Biochemist: The target is the flagellar export chaperone FlgN: MRLREVSDILWRERRLLELLQFKLTEEQLLVAAGRVRWLPSATREVELIMIELQRAELTRAVAVDELAIDLGLVPNPSLAELAAAAPDPWNGVFERHRHALDVAVVEVNALADESHRLLACKVDDIRAALQKVEATT

The starting binder is: RKRRRRKRRRFGRRYARFYLEEWDELEERIERAMEMFKDSDDPDADDIEMILQIIYDNIELAVKMIDTLFAYNI

Computed backbone of the complex, before any changes:
């Protein structure tokens, strides 16, 4: 059933996003503590989750386009459009997925913004050190 | 065919456009720093290059995250 197939993919994406939040937090703590030894492993774990998310997103896009035909929607509907068109009880199921994904996406973007600040500080420190070396030529 | 008047999520505007430009700028700064240390006789040069490479990899990954999440059609 196409409704259930899309819902199963959304559950997988929600679990992957939750794991991503955890692994990003671990990575940021390692950066802040200066624990360079473990950073390559932490980064690799985040990368693997991103690969799985990208794969799941592609799988969802195909399933959603098929479901859109069944629901009389134009191709590539949003989750909000799917929820509005889906029959009971699936309208509630998809709305809960939409809300959870929205919350998760906001949280991941906040973590990425914090990572940018931490990394920018590290680069500025290194750049300042480089300028001192050049000045003592 | 129902229209959604209140479901305007400006997700891309909040995070994608401005953060991608900042990440691109940071990436270029790291590349320049890596080139400068590559020719250095500084005894810490290898450790600094490793740290810069790790930061570079994290920037590339953050860009992928922003691109992937921007494509979500919520």
């Amino acid at each position: 059933m196409r409704l259930r197939e899309v819902s199963d993919i959304l559950w997988r994406e929600r679990r992957l996003l939750e794991l991503l939040q955890f692994k990003l937090t671990e990575e940021q703590l390692l950066v802040a503590a200066g624990r360079v030894r473990w950073l390559p492993s932490a980064t690799r774990e985040v990368e693997l989750i991103m690969i799985e998310l990208q794969r799941a997103e592609l799988t969802r896009a195909v399933a959603v386009d098929e479901l859109a035909i069944d629901l009389g929607l134009v191709p590539n509907p949003s989750l909000a459009e799917l929820a509005a068109a889906a029959p009971d009880p699936w309208n509630g199921v998809f709305e809960r997925h939409r809300h959870a994904l929205d919350v998760a996406v906001v949280e991941v973007n906040a973590l990425a913004d914090e990572s940018h600040r931490l990394l920018a500080c590290k680069v500025d420190d290194i750049r300042a050190a480089l300028q001192k070396v050049e000045a003592t030529t | 065919r129902k229209r959604r008047r209140r479901k305007r999520r400006r997700f891309g505007r909040r995070y994608a456009r401005f953060y991608l430009e900042e990440w691109d700028e940071l990436e270029e700064r790291i590349e320049r720093a890596m080139e400068m240390f590559k020719d250095s006789d500084d005894p810490d040069a290898d450790d600094i290059e490793m740290i810069l490479q790790i930061i570079y990899d994290n920037i590339e990954l953050a860009v992928k995250m922003i691109d992937t999440l921007f494509a979500y059609n919520i």

Structural biologist: All structures and binding effects here are computed rather than measured.

Biochemist: Binder Trp23 rests on target Ser115, His116 and Leu119, and Ile74 on target Arg98, Leu101 and Asp102. Does Trp23Tyr + Ile74Ser improve binding?

Structural biologist: No, predicted binding worsens, and no reliable pose emerges. Both substitutions shed nonpolar surface, so either could be responsible.

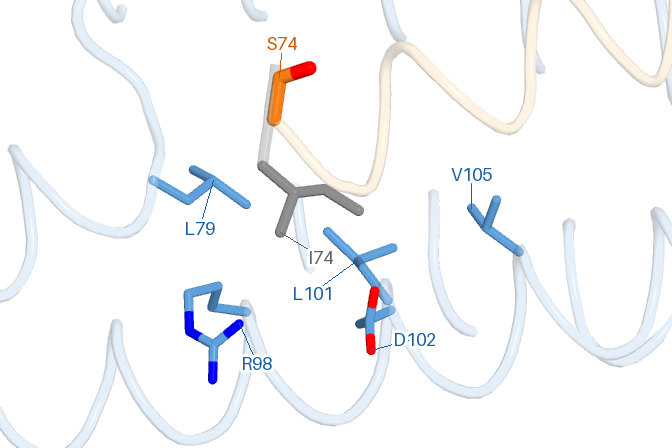
Ile74Ser is overlaid on the earlier pose near target Arg98, Leu101 and Asp102, with the old side chain gray, the new orange and target residues blue. Each close-up shows one of several predicted models, with close polar atoms joined by dashes; the text goes by what most predictions agree on, which may be fewer bonds.

Biochemist: Binder Asn58 hydrogen-bonds to target Glu27 and Thr43, and Ile74's backbone to target Leu79 and Ala80. Does Asn58Gln + Ile74Leu bind more tightly?

Structural biologist: Yes, far more tightly in the prediction, making it the working design. Gln58 lies against target Glu27 and Thr43 and reaches Leu119. Leu74 keeps the backbone bonds and touches target Leu101 and Asp102. The fit probably improves, but neither substitution can be credited alone.

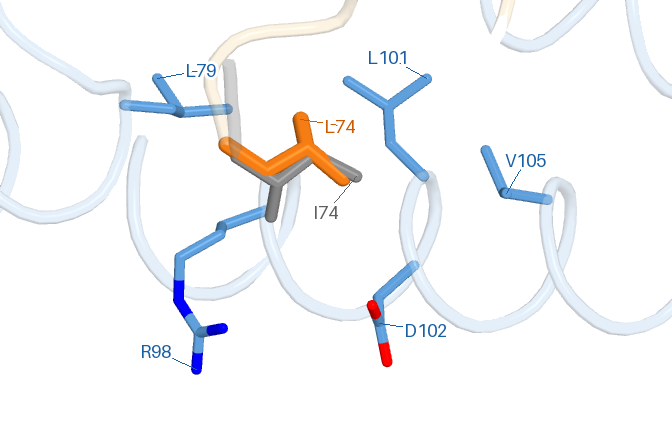
Ile74Leu is shown with target Leu79, Leu101 and Asp102.

Biochemist: Binder Glu22 touches target His116. What is the effect of Glu22Gln?

Structural biologist: Neutral, as computed, so Glu22 stays. Glutamine keeps the same contacts, which apparently need no negative charge.

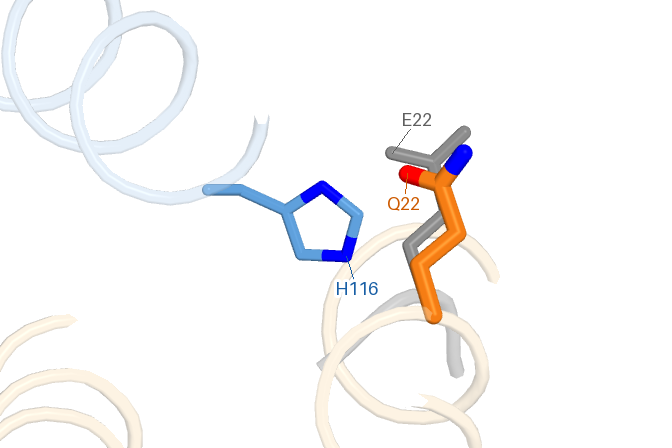
Glu22Gln is shown beside target His116.

Biochemist: Binder Gln58 and Leu74 sit as described, while Ala71 grazes target Glu57. Does Gln58Phe + Ala71Ile + Leu74Ala help?

Structural biologist: No, modelled binding worsens. Phe58 adds contact with target Leu24 and Ile71 remains peripheral, but Ala74 has no stable contact. Loosening the binder's tail may outweigh any gain.

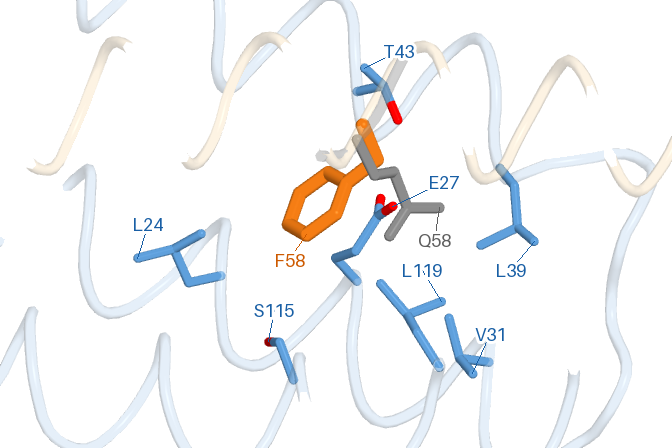
Gln58Phe is shown among target Leu24, Glu27, Thr43 and Leu119.

Biochemist: Binder Leu69 nestles against target Val105 and Val108. Is Leu69His tighter?

Structural biologist: No, predicted binding is far weaker, with no dependable pose. A polar imidazole probably suits those nonpolar valines poorly.

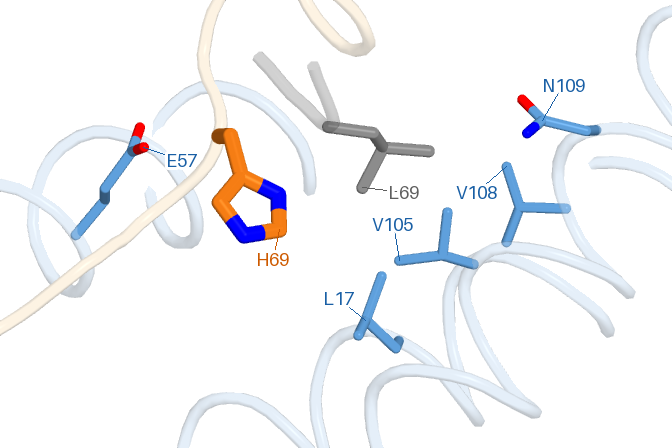
Leu69His is overlaid on the earlier pose near target Val105 and Val108.

Biochemist: Binder Leu52 meets target Ile126. What does Leu52Ile do?

Structural biologist: Its computed effect is strongly negative, and the binder's placement becomes uncertain. Branching nearer the backbone might disturb the helix or its packing, but there are no reliable contacts to explain so large a loss.

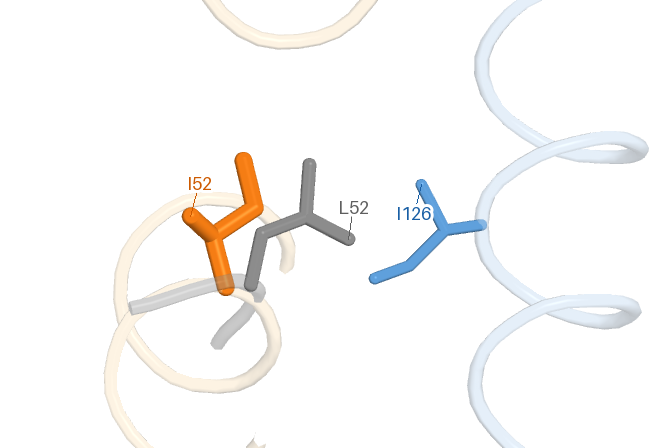
Leu52Ile is shown beside target Ile126.

Biochemist: Binder Thr68 touches target Met50 and hydrogen-bonds to Gln54. Does Thr68Phe improve binding?

Structural biologist: Yes, predicted binding improves, and this candidate becomes the working design. The ring spreads across target Met50, Leu53, Gln54 and Glu57, likely burying enough surface to repay the lost hydrogen bond.

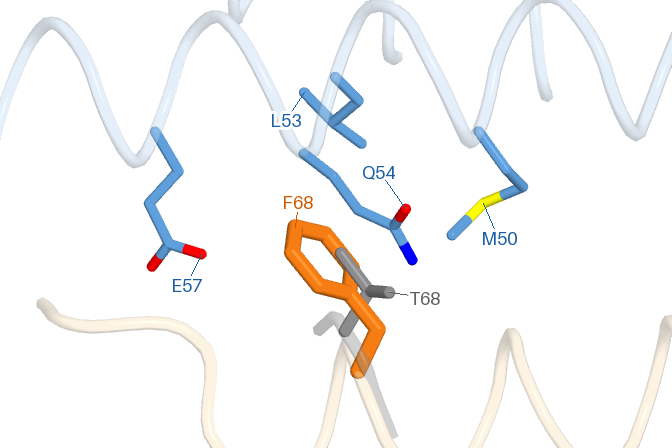
Thr68Phe is shown with target Met50, Leu53, Gln54 and Glu57.

Biochemist: Binder Ile54 covers target Leu39 and Pro40. Does Ile54Thr bind more tightly?

Structural biologist: No, binding is expected to weaken. Threonine keeps Leu39 but loses Pro40, and seems too small and polar for this patch.

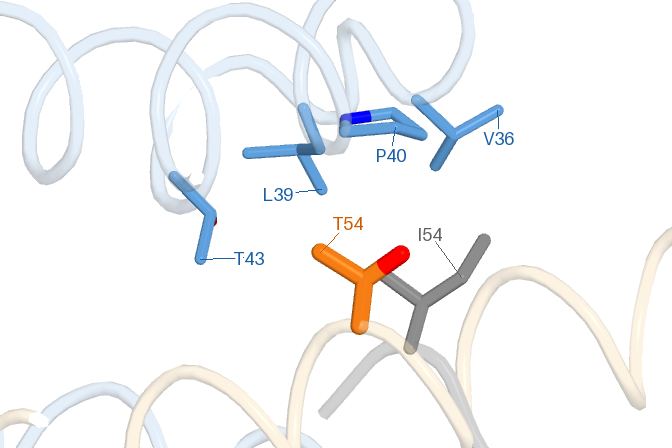
Ile54Thr is shown near target Leu39 and Pro40.

Biochemist: Binder Leu26 contacts target Leu119, Ala120 and Val123, while Asn73 makes backbone hydrogen bonds to target Glu57 and Arg60. What is the effect of Leu26Tyr + Asn73His?

Structural biologist: Strongly negative in the prediction, without a trustworthy pose. Tyrosine may crowd the leucine's site, or histidine may unsettle the tail.

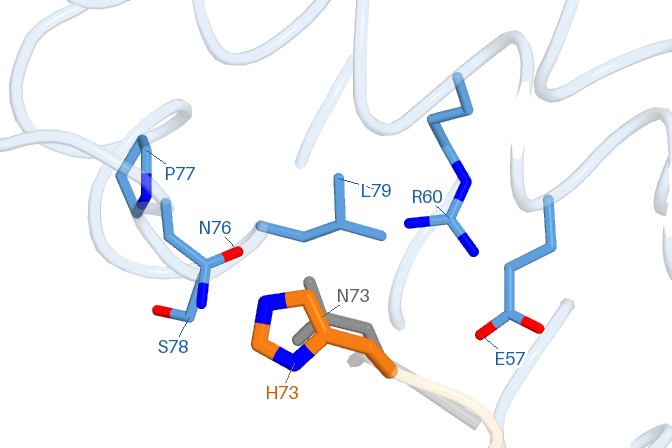
Asn73His is shown with target Glu57, Arg60 and Asn76.

Biochemist: Binder Ile54 lies on target Leu39 and Pro40, and Gln58 now hydrogen-bonds to target Glu27. Does Ile54Trp + Gln58Leu help?

Structural biologist: No, computed binding worsens. Trp54 hydrogen-bonds to target Glu27 and Thr43 and reaches Val31 and Lys122, but leaves Pro40. Leu58 retains only target Leu119. The new contacts apparently fail to replace the old.

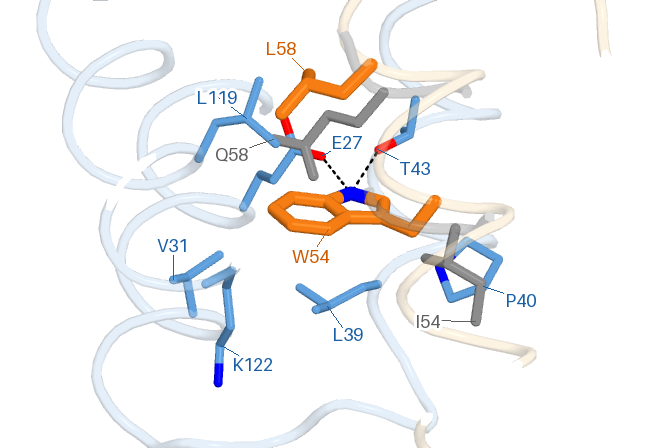
Ile54Trp + Gln58Leu is shown among target Glu27, Pro40, Thr43 and Leu119.

Biochemist: Binder Tyr72 hydrogen-bonds to target Glu13 and lies against Leu17, Glu57, Leu101 and Val105. Is Tyr72Asn tighter?

Structural biologist: No, it is predicted to be weaker. Asparagine only brushes target Glu57 and Arg60, and is probably too short to fill the site.

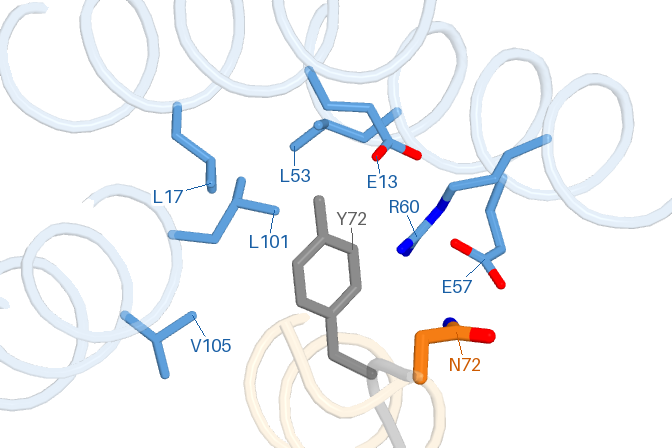
Tyr72Asn is shown with target Glu13, Leu17, Glu57 and Val105.

Biochemist: Binder Ala33 hardly reaches target Arg127. What does Ala33Leu do?

Structural biologist: Its modelled effect is positive, so it joins the working design. Leucine settles against Arg127, plausibly using the nonpolar stretch of that long side chain.

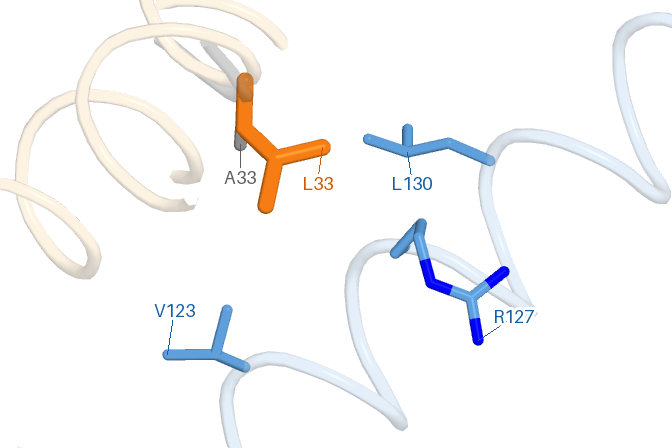
Ala33Leu is shown near target Val123, Arg127 and Leu130.

Biochemist: Binder Leu69 still spans target Val105 and Val108. Does Leu69Val improve binding?

Structural biologist: No, predicted binding worsens. The shorter side chain reaches only Val105, suggesting that length matters here as well as hydrophobicity.

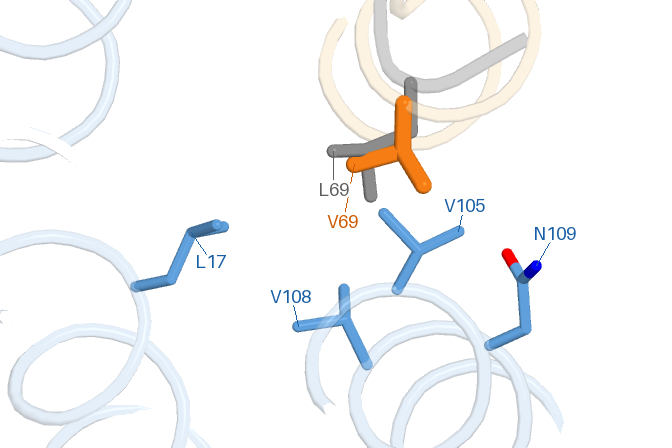
Leu69Val is shown beside target Val105 and Val108.

Biochemist: With binder Leu26 on target Leu119, Ala120 and Val123, and Ile54 on target Leu39 and Pro40, does Leu26Glu + Ile54Leu bind more tightly?

Structural biologist: No, computed binding is far weaker. Glu26 keeps only target Ala120, and Leu54 only target Pro40. A charge against a nonpolar patch is probably costly, though either substitution may contribute.

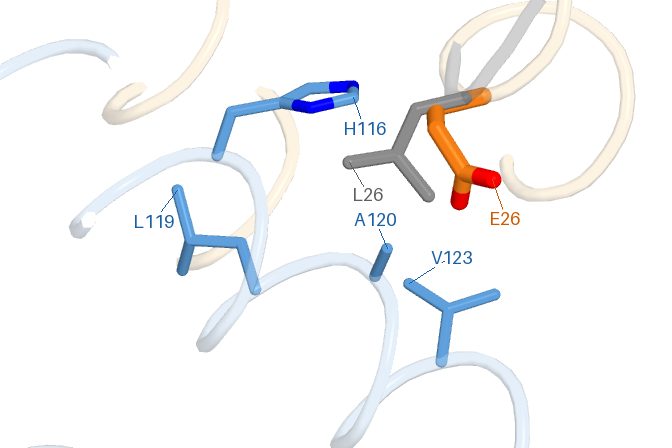
Leu26Glu is shown with target Leu119, Ala120 and Val123.

Biochemist: Binder Leu33 touches target Arg127, Ile55 meets target Leu119 and Val123, and Tyr72 bonds to target Glu13. What is the effect of Leu33Phe + Ile55Gln + Tyr72Leu?

Structural biologist: Strongly negative, as modelled. Phe33 shifts to target Leu130, Gln55 loses target Val123, and Leu72 keeps only target Glu57. The losses probably add up.

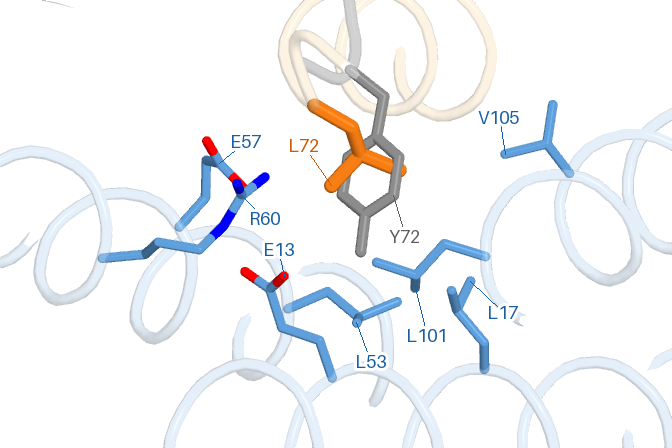
Tyr72Leu is shown among target Glu13, Leu17, Glu57 and Leu101.

Biochemist: Binder Tyr19 hydrogen-bonds to target Asp113, Ile59 skims target Leu119, and Leu74 rests on target Leu101 and Asp102. Does Tyr19Phe + Ile59Leu + Leu74Glu help?

Structural biologist: No, predicted binding is far worse, with no convincing pose. Glu74 might repel target Asp102, and Phe19 lacks the bonding hydroxyl, but the causes cannot be separated.

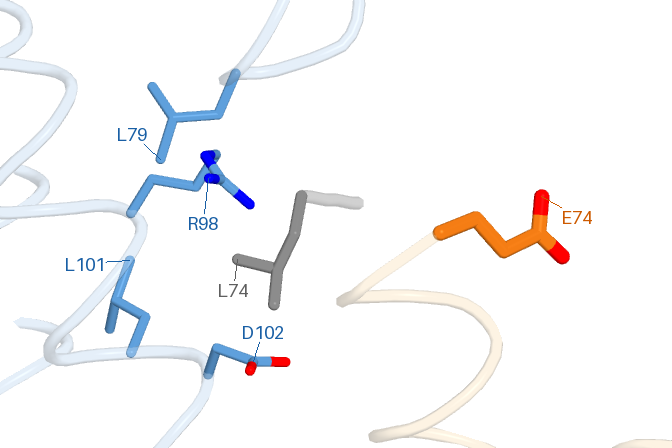
Leu74Glu is overlaid on the earlier pose near target Leu101 and Asp102.

Biochemist: Binder Glu22 sits near target Asp113, Ile48 grazes target Ile126 and Leu130, and Leu61 contacts target Thr43, Val46 and Glu47. Is Glu22Lys + Ile48Met + Leu61Val tighter?

Structural biologist: Yes, it is predicted to be tighter and becomes the working design. Lys22 replaces a like-charge pairing with a salt bridge to target Asp113. Met48 lies along target Ile126, Ala129 and Leu130, while Val61 loses target Val46. Charge matching and added packing may both help, although binder Arg29 loses its salt bridge to target Asp124.

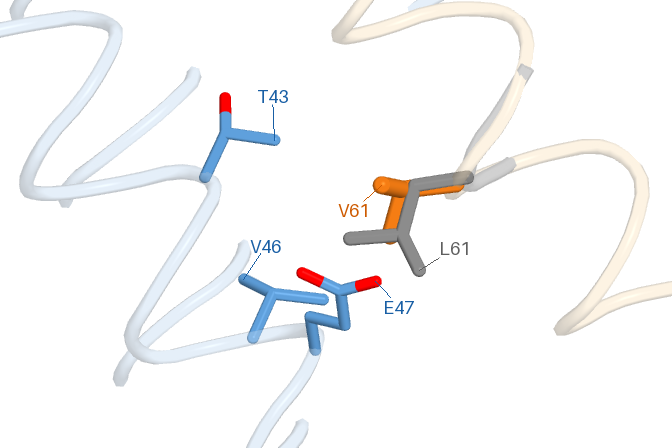
Leu61Val is shown with target Thr43, Val46 and Glu47.

Biochemist: Binder Tyr19 now has no consistent target contact. What does Tyr19Ile do?

Structural biologist: Its computed effect is neutral, so Tyr19 stays. Isoleucine finds no lasting partner either, which likely explains the result.

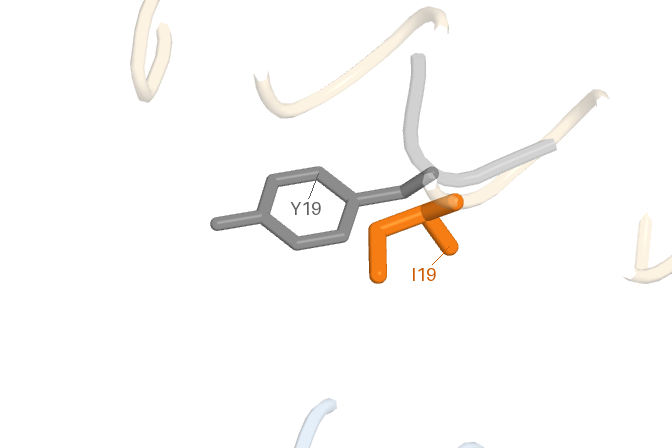
Tyr19Ile is shown with no target residue close enough to draw.

Biochemist: Neither Lys2 nor Ala62 of the binder reliably touches the target. Does Lys2Leu + Ala62His improve binding?

Structural biologist: No, predicted binding stays roughly level, so neither is kept. Leu2 makes no stable contact. His62 hydrogen-bonds to target Glu27, perhaps only repaying the cost of displacing water.

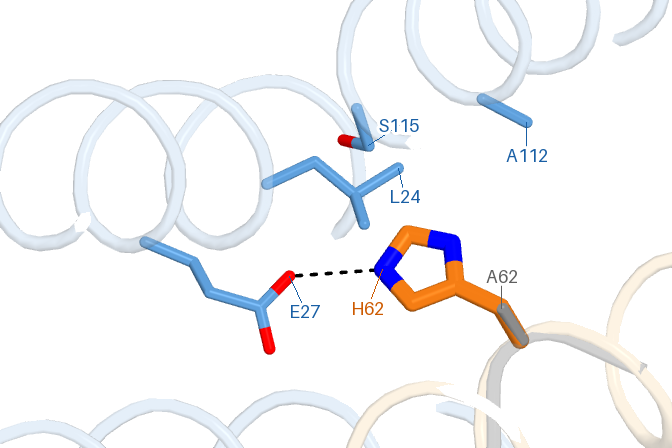
Ala62His is shown near target Leu24, Glu27 and Ala112.

Biochemist: Which design is best overall?

Structural biologist: The one carrying Glu22Lys + Ala33Leu + Ile48Met + Asn58Gln + Leu61Val + Thr68Phe + Ile74Leu. It is predicted to bind far better than the start, with a confidently modelled interface.

Its sequence is: RKRRRRKRRRFGRRYARFYLEKWDELEERIERLMEMFKDSDDPDADDMEMILQIIYDQIEVAVKMIDFLFAYNL

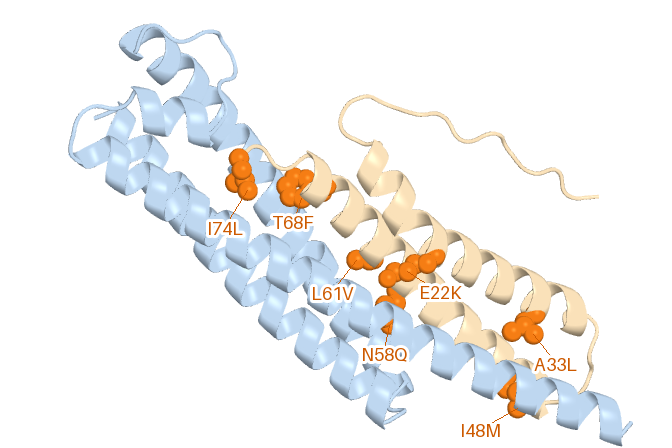
The final complex shows the target in pale blue and the binder in pale orange, with side chains changed from the start as orange spheres.

Biochemist: What does this target want from a binder?

Structural biologist: The predictions favor a long, mostly nonpolar face across two helices. Aliphatic side chains at binder positions 26, 52 and 55 cover the patch formed by target Leu119, Val123 and Ile126, with binder Leu33 and Met48 extending that face. Binder Ile54 spans target Leu39 and Pro40, and Leu69 spans target Val105 and Val108. Aromatic rings suit binder positions 68, near target Met50, and 72, where tyrosine also bonds to target Glu13.

With less certainty, because they arrive alongside other substitutions, the predictions favor a polar Gln58 by target Glu27, a positive Lys22 by target Asp113, and a nonpolar Leu74 whose backbone bonds to target Leu79 and Ala80.

They disfavor polar or charged groups on the nonpolar patches, shorter side chains at binder positions 69 and 72, and even the seemingly conservative swap to isoleucine at 52.